# Tuning a nanobody against ribosomal protein L7/L12

The target is the 50S ribosomal protein L7/L12 from Actinomycetes, or possibly one domain of it, and the binder is a nanobody. Every structure and outcome here comes from computation, with nothing measured at the bench.

Target sequence: MADEYFLLVCDDVPHDVVLTDPGTRTLDVVHVIRRLTGLSLWHSKVLAVQVPAVILAGVPQEDAESAVTALRDAGAQAEARQQPEPDLLKP

Starting nanobody: EVQLVESGGGLVQPGGSLRLSCTTSTSVSSMIAIGWYRQAPGKQRELVASILKSGSLYYADSMKGRFTISRDNARNTVFLEMNNLTTEDTAVYYCNALVYIPRVGPQDYWGQGTQVTVSS

Folding the sequences together gives this model.
Amino acid sequence: MADEYFLLVCDDVPHDVVLTDPGTRTLDVVHVIRRLTGLSLWHSKVLAVQVPAVILAGVPQEDAESAVTALRDAGAQAEARQQPEPDLLKP
Amino acid sequence: EVQLVESGGGLVQPGGSLRLSCTTSTSVSSMIAIGWYRQAPGKQRELVASILKSGSLYYADSMKGRFTISRDNARNTVFLEMNNLTTEDTAVYYCNALVYIPRVGPQDYWGQGTQVTVSS
């Protein structure tokens, strides 16, 4: 009962945000990455130059879509991808 | 949890050399970036050098020519060779890595730091 209710309430599938191309306004993209992730400026730049890069993982769909919009507004190409179901048999 | 353990710090005279090591609990070659920061007393922490997953190297301008970063993937260890040291290099040196954690995303990890003191 409680397990079934929990599944229904939490059926929002977690998403990943993937940066595929930083575009030509790389500094703007780096600052968006920093805001989204809380990482240092250096590590945000590292993600921007080593595409494809996962910027966020395991976030609600609405948050993933908002992040993709922010990255695209800064000139990047990015996608929100559904995170696969975890394999409960793996460590 | 990713753990980073620095060693090799100590007291050295000006003009001397030191080699710092950072041993990691996970594969160094899979890290998005790994490298070194330092923080002198009363100063902000600053990037010293970094190795990207691709193998590309970065050095802050103030360290160019004197410091060399390298890694030994088989031993999960990153090195910082520091030569021709001056008193201005006195600081705590920190190992720092950016690591992708499955289902969580890219995360920062820091070691506890190792003291380097350059003094007569």

Residues are numbered sequentially along each chain, without an antibody numbering scheme.

The starting design sits against a target helix carrying Trp42, His43, Val46 and Leu47. The binder's framework Leu47 and CDR2 residues Ser50 and Tyr58 gather around the tryptophan, while its Ala33 and Leu52 meet the valine. In CDR3, Asn96 and Asp108 hydrogen-bond to the histidine, Leu98 and Pro106 rest on target Leu39 and Leu47, and Arg103 reaches the target loop around Gln83.

Each step makes substitutions in the parent, meaning the best design so far.

## Step 1: p.Ala33Asp, p.Tyr58His and p.Arg103Tyr

Does changing one residue in each CDR this way help or hurt?

Result: It hurts predicted binding badly, and the parent stays.

In the parent, Ala33 touches target Val46, Tyr58 lies against target Trp42, and Arg103 hydrogen-bonds to target Gln83 and the Pro84 backbone. The variant cannot be placed reliably. A charge beside valine may be costly, but the three effects cannot be separated.

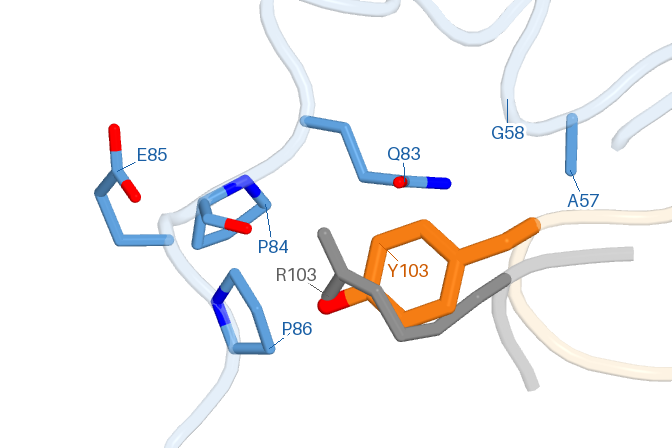
The p.Arg103Tyr substitution overlaid on the parent's pose, with the old side chain gray, the new one orange, and target residues including Gln83 and Pro86 blue. Here and below, any dashes link polar atoms that lie close in one sampled model; a bond that most other predictions lack is treated as absent in the text.

## Step 2: p.Tyr58Phe, p.Asn96Arg and p.Gly105Arg

Consider this trio. Does it raise, lower or preserve binding?

Result: It lowers modelled binding sharply.

Asn96 donates or accepts a hydrogen bond at target His43 in the parent, while Gly105 only grazes target Ala57. Arginines may be too large for these sites, and the ring against target Trp42 also loses its hydroxyl. No dependable pose emerges to show which matters.

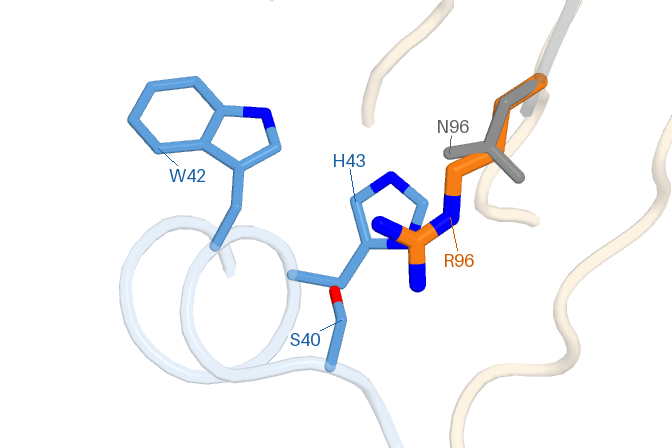
The p.Asn96Arg substitution overlaid on the parent's pose, near target Ser40, Trp42 and His43.

## Step 3: p.Tyr58Pro

True or false: p.Tyr58Pro costs the nanobody some binding.

Result: True, and the predicted loss is large.

Tyr58 offers a broad aromatic surface to target Trp42, and with proline there the complex becomes uncertain. Proline lacks both that surface and a backbone NH, so lost packing or a distorted CDR2 could be responsible.

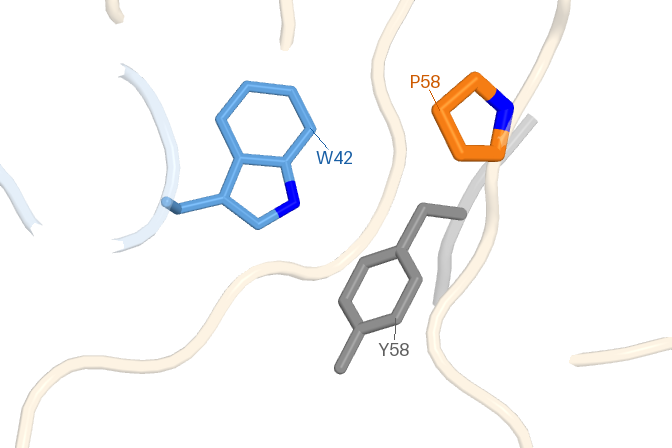
The p.Tyr58Pro substitution beside target Trp42.

## Step 4: p.Lys53Leu, p.Ser54Tyr and p.Tyr100Arg

Do these substitutions help or hurt?

Result: They hurt, by a wide computed margin.

The parent's Lys53 and Ser54 just brush target Gln50, and Tyr100 rests on target Val54. The variant finds no convincing placement, so the contacts leave the cause open.

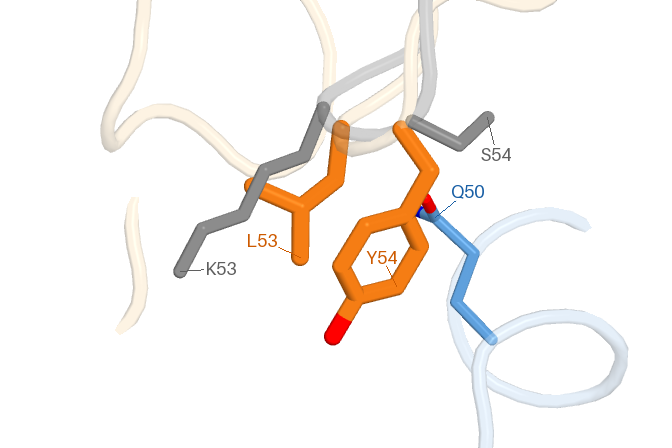
The p.Ser54Tyr and p.Lys53Leu substitutions overlaid on the parent's pose, near target Gln50.

## Step 5: p.Ala97Val, p.Leu98Val and p.Asp108Gly

Consider these CDR3 changes. Do they raise, lower or preserve binding?

Result: They greatly lower predicted binding.

Ala97 hardly meets the target, but Leu98 spans target Leu39, His43 and Leu47, and Asp108 hydrogen-bonds to that histidine. Shortening both may leave the patch uncovered, though there is no trustworthy pose to check.

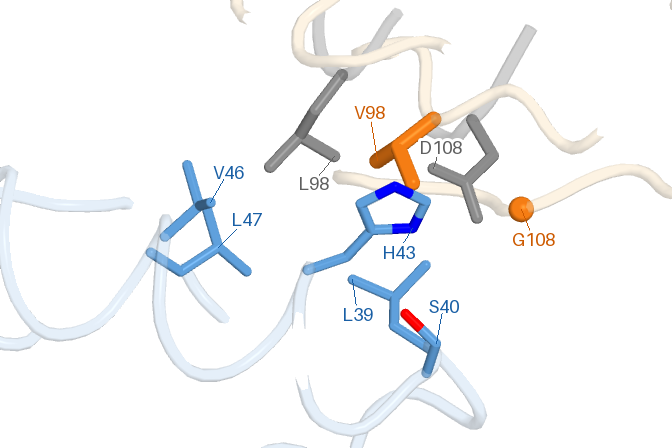
The p.Leu98Val and p.Asp108Gly substitutions facing target Leu39, His43 and Leu47.

## Step 6: p.Ala33Val, p.Ser54Arg and p.Arg103Pro

True or false: this combination weakens binding.

Result: True, modelled binding falls steeply.

Valine adds bulk near target Val46, arginine replaces a serine that skims target Gln50, and proline cannot reproduce Arg103's side-chain hydrogen bonds to the target's Gln83 loop. The variant's position is unresolved, and any of these could contribute.

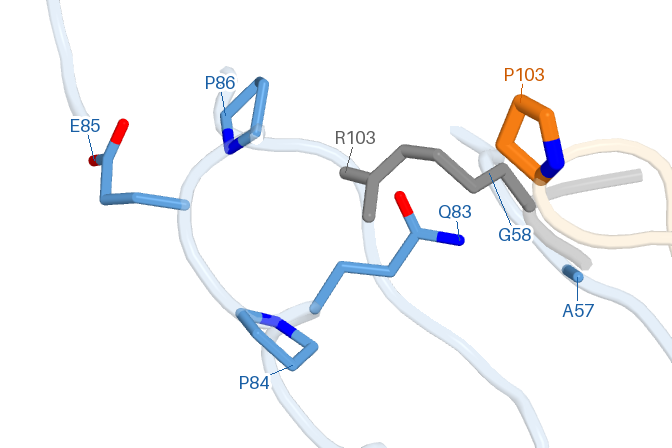
The p.Arg103Pro substitution near target Gln83, Pro84 and Pro86.

## Step 7: p.Ala33Leu

Does p.Ala33Leu in CDR1 help or hurt?

Result: It hurts predicted binding.

Leucine keeps alanine's contact with target Val46 and extends to His43, while binder Lys53 gains a backbone hydrogen bond to target Gln50. However, binder Asp108 lets go of target Leu39 and His43. The extra bulk seems to win a local contact by unsettling others.

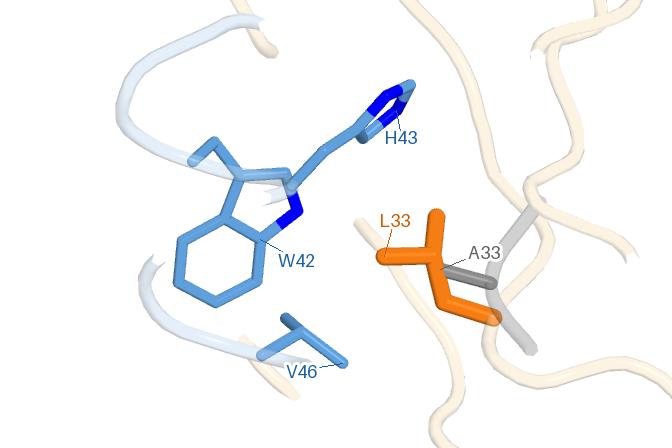
The p.Ala33Leu substitution beside target Trp42, His43 and Val46.

## Step 8: p.Lys53Tyr, p.Asn96Thr and p.Leu98Phe

Consider this set. Does binding rise, fall or hold?

Result: It falls a long way in the prediction.

Phe98 adds target Val46 to leucine's contacts, but Thr96 loses the hydrogen bond to target His43 and Tyr53 finds no stable partner. CDR1 also gives up its contacts with target Val46, Leu47 and Gln50, perhaps because the new phenyl ring crowds it.

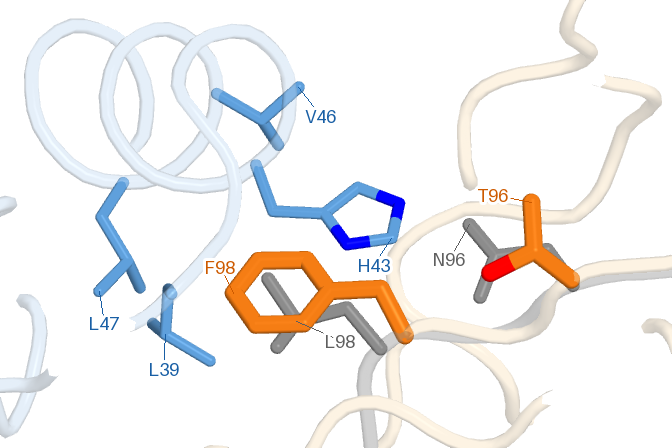
The p.Leu98Phe and p.Asn96Thr substitutions with target Leu39, His43, Val46 and Leu47.

## Step 9: p.Pro106Val

True or false: p.Pro106Val sacrifices some binding.

Result: True, with a large computed loss.

Pro106 nestles among target Leu39, Leu47 and Ile55. Valine is also small and nonpolar, yet gives no reliable complex. This suggests that proline's ring shape, or its restraint on the CDR3 backbone, matters.

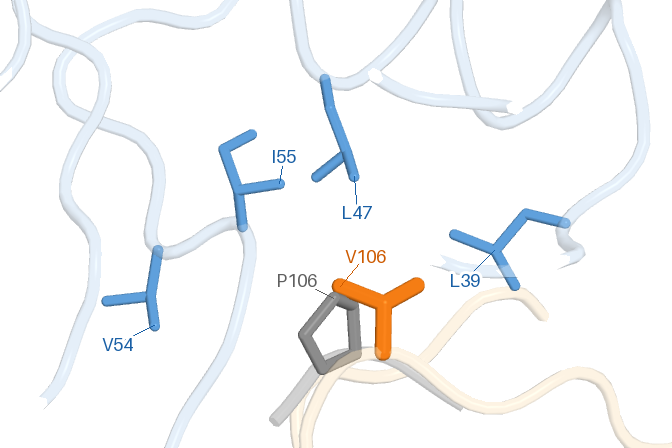
The p.Pro106Val substitution overlaid on the parent's pose, among target Leu39, Leu47 and Ile55.

## Step 10: p.Pro106Phe

Does p.Pro106Phe help or hurt?

Result: It severely hurts modelled binding.

Phenylalanine offers the same target patch more hydrophobic surface, but again no clear pose forms. As with valine, the likely lesson is that nonpolar character cannot replace proline's geometry.

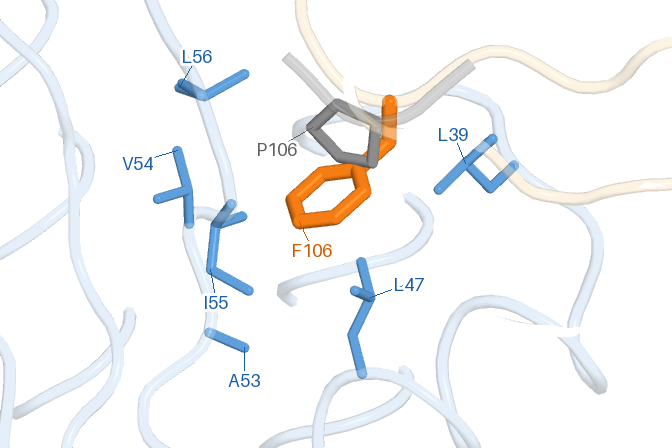
The p.Pro106Phe substitution overlaid on the parent's pose, near target Leu39, Leu47 and Ile55.

## Step 11: p.Ser50Leu, p.Tyr58Leu and p.Arg103Thr

Consider these replacements. Do they raise, lower or preserve binding?

Result: They lower predicted binding drastically.

Leu58 still touches target Trp42, but Leu50 loses serine's packing and hydrogen bond there. Thr103 only skims target Ala57 and Gly58, giving up arginine's hold on the Gln83 loop. A new backbone hydrogen bond from binder Pro102 to target Gln83 apparently cannot compensate.

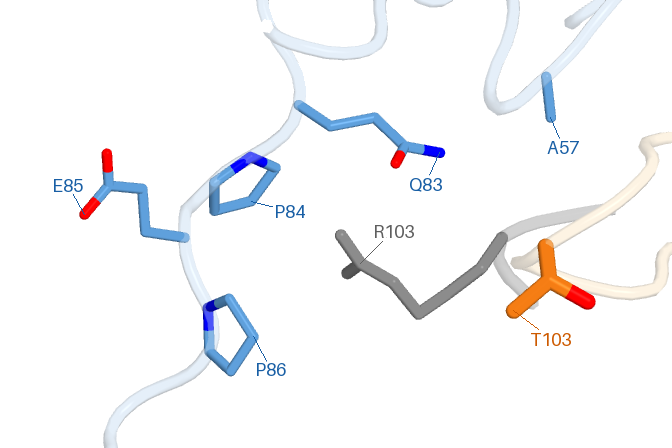
The p.Arg103Thr substitution with target Ala57 and the Gln83 to Pro86 stretch.

## Step 12: p.Asp108Glu

True or false: p.Asp108Glu costs the nanobody some binding.

Result: False; predicted binding improves greatly, and this variant becomes the parent.

Aspartate touches target Leu39 and hydrogen-bonds to His43. Glutamate keeps those interactions, adds packing against target Ser40 and His43, and hydrogen-bonds to the side chain and backbone of Ser40. The charge is unchanged, so the gain probably comes from the extra methylene letting the side chain fit this surface more closely.

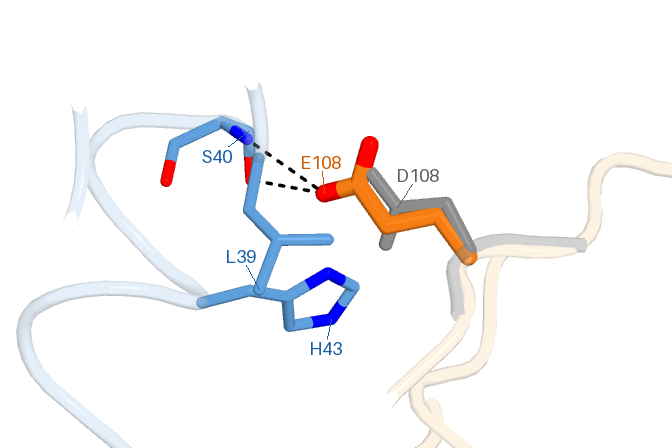
The p.Asp108Glu substitution beside target Leu39, Ser40 and His43.

## Step 13: p.Tyr100Leu, p.Arg103Pro and p.Pro106Ala

With Glu108 in place, do these CDR3 substitutions help or hurt?

Result: They hurt computed binding heavily.

Leu100 maintains the contact with target Val54. Pro103, however, loses the hydrogen bonds to the target's Gln83 loop, and Ala106 retains only a faint touch on target Leu39. Both losses plausibly contribute.

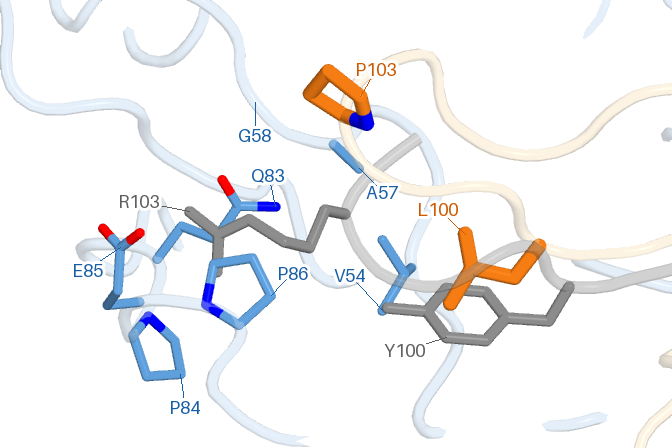
The p.Arg103Pro and p.Tyr100Leu substitutions with target Val54, Gln83 and Pro86.

## Step 14: p.Ala33Phe

Consider p.Ala33Phe. Does it raise, lower or preserve binding?

Result: It lowers predicted binding sharply.

Alanine's methyl group sits against target Val46, whereas the phenylalanine variant has no credible placement. Together with the leucine result, this suggests little spare room at binder position 33.

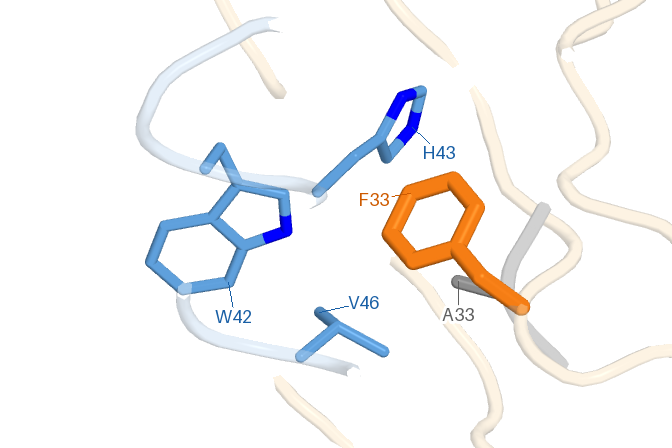
The p.Ala33Phe substitution facing target Trp42, His43 and Val46.

## Step 15: p.Leu52Tyr

True or false: p.Leu52Tyr in CDR2 weakens binding.

Result: True, and the modelled drop is large.

Tyrosine stays on target Val46 but trades Gln50 for Trp42. Meanwhile, binder Ala33 leaves target Val46, binder Ser50 loses its hydrogen bond to target Trp42, and binder Glu108 slips off target Leu39. The larger ring may force the nanobody to sit differently.

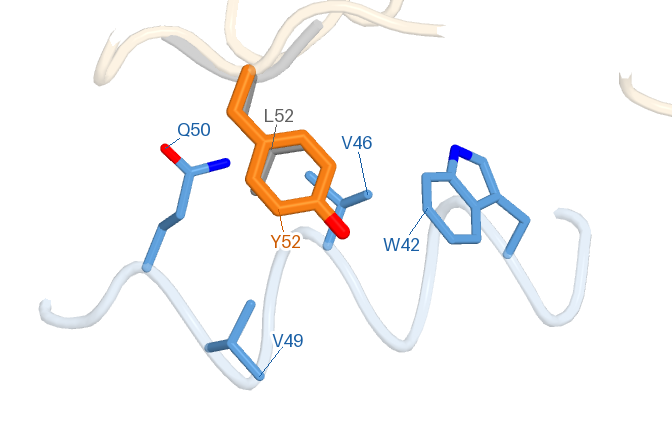
The p.Leu52Tyr substitution among target Trp42, Val46, Val49 and Gln50.

## Step 16: p.Leu52Pro

Does p.Leu52Pro help or hurt?

Result: Neither. Predicted binding is about the same, so the parent keeps Leu52.

Proline holds on to target Val46 while losing Gln50, and binder Glu108 no longer packs against target Ser40. A compact nonpolar residue covering the valine appears sufficient here.

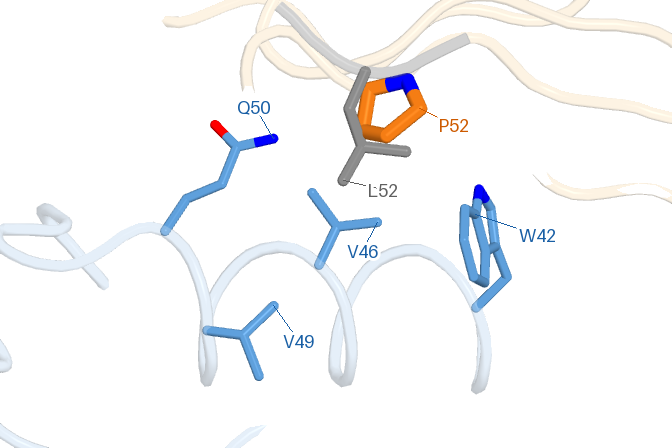
The p.Leu52Pro substitution among target Trp42, Val46, Val49 and Gln50.

## Step 17: p.Leu98Phe, p.Val104Trp and p.Glu108Lys

Consider this CDR3 combination. Does binding rise, fall or hold?

Result: Computed binding falls.

Lys108 still touches target Leu39 and His43 but lacks glutamate's hydrogen bonds, and Trp104, like valine, only grazes target Ala57. Phe98 again reaches target Val46 as binder Ala33 loses it, hinting at competition for space. Binder Ser50's hydrogen bond to target Trp42 and binder Pro106's contact with target Leu39 also disappear.

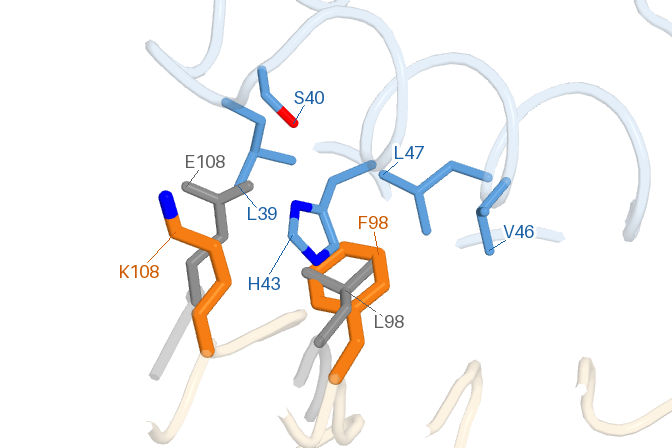
The p.Leu98Phe and p.Glu108Lys substitutions with target Leu39, Ser40, His43 and Val46.

## Step 18: p.Ser50Asp

True or false: p.Ser50Asp gives up some binding.

Result: True, a great deal of predicted binding is lost.

Ser50 tucks against target Trp42 and hydrogen-bonds to it. With aspartate, the binding arrangement is uncertain. A larger, charged group is probably hard to bury beside the indole ring.

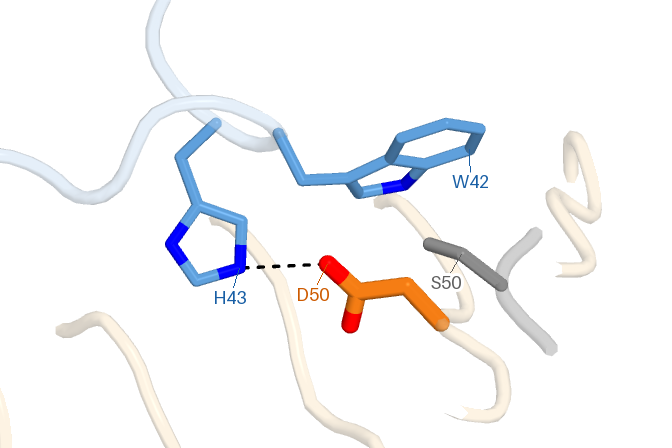
The p.Ser50Asp substitution next to target Trp42 and His43.

## Step 19: p.Ile32Pro, p.Tyr100Asn and p.Glu108Val

Do these CDR1 and CDR3 substitutions help or hurt?

Result: They help predicted binding, and all three are carried forward.

Pro32 keeps the backbone hydrogen bond to target Gln50 but drops isoleucine's contact with target Leu47. Asn100 scarcely reaches target Val54, and Val108 rests on target His43 without glutamate's hydrogen bonds. Elsewhere, binder Leu98 gains target Val46, and binder Ser50 loses its hydrogen bond to target Trp42.

These changes, mostly losses, do not explain the improvement. Proline might stiffen CDR1 usefully, but no substitution can be credited individually.

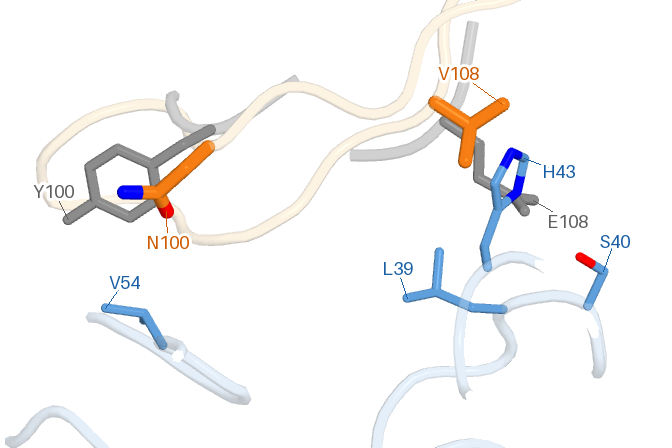
The p.Glu108Val and p.Tyr100Asn substitutions with target Leu39, Ser40, His43 and Val54.

## The final design: p.Ile32Pro, p.Tyr100Asn and p.Asp108Val

The best design is the one from step 19, with position 108 having passed through glutamate on its way to valine. Its interface is confidently modelled, and it is predicted to bind far better than the start.

Final sequence: EVQLVESGGGLVQPGGSLRLSCTTSTSVSSMPAIGWYRQAPGKQRELVASILKSGSLYYADSMKGRFTISRDNARNTVFLEMNNLTTEDTAVYYCNALVNIPRVGPQVYWGQGTQVTVSS

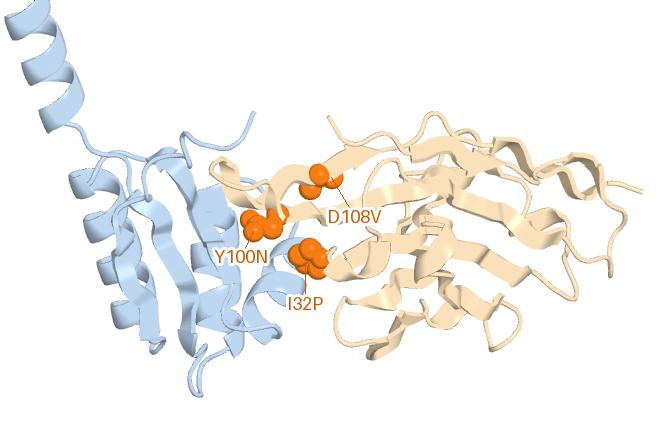
The whole final complex, with the target pale blue, the binder pale orange, and side chains that differ from the start as orange spheres.

## What this target wants from a binder

The predictions favor a close, mostly uncharged fit along the target helix. Target Trp42 is best served by the binder's framework Leu47, aromatic Tyr58 and small, neutral Ser50. Target Val46 suits a tiny side chain at binder position 33, and leucine or proline at 52. Target Gln50 takes hydrogen bonds from the binder's backbone at positions 32, 53 and 54.

In CDR3, the favored designs keep Asn96 bonded to target His43, with Leu98 and Pro106 covering target Leu39 and Leu47. They also keep the long, polar Arg103 on the target's Gln83 loop. Of these four, only Pro106 is tested alone. At binder position 108, glutamate is much preferred to aspartate, yet valine works alongside Pro32 and Asn100, so fit against target His43 may matter more than an acidic group.

The predictions argue against extra bulk at binder position 33, aspartate at 50, tyrosine at 52, proline at 58, and replacing Pro106. Phenylalanine at 98 is also suspect, although it appears only in combinations. On this surface, a larger side chain that gains a contact often comes with losses elsewhere.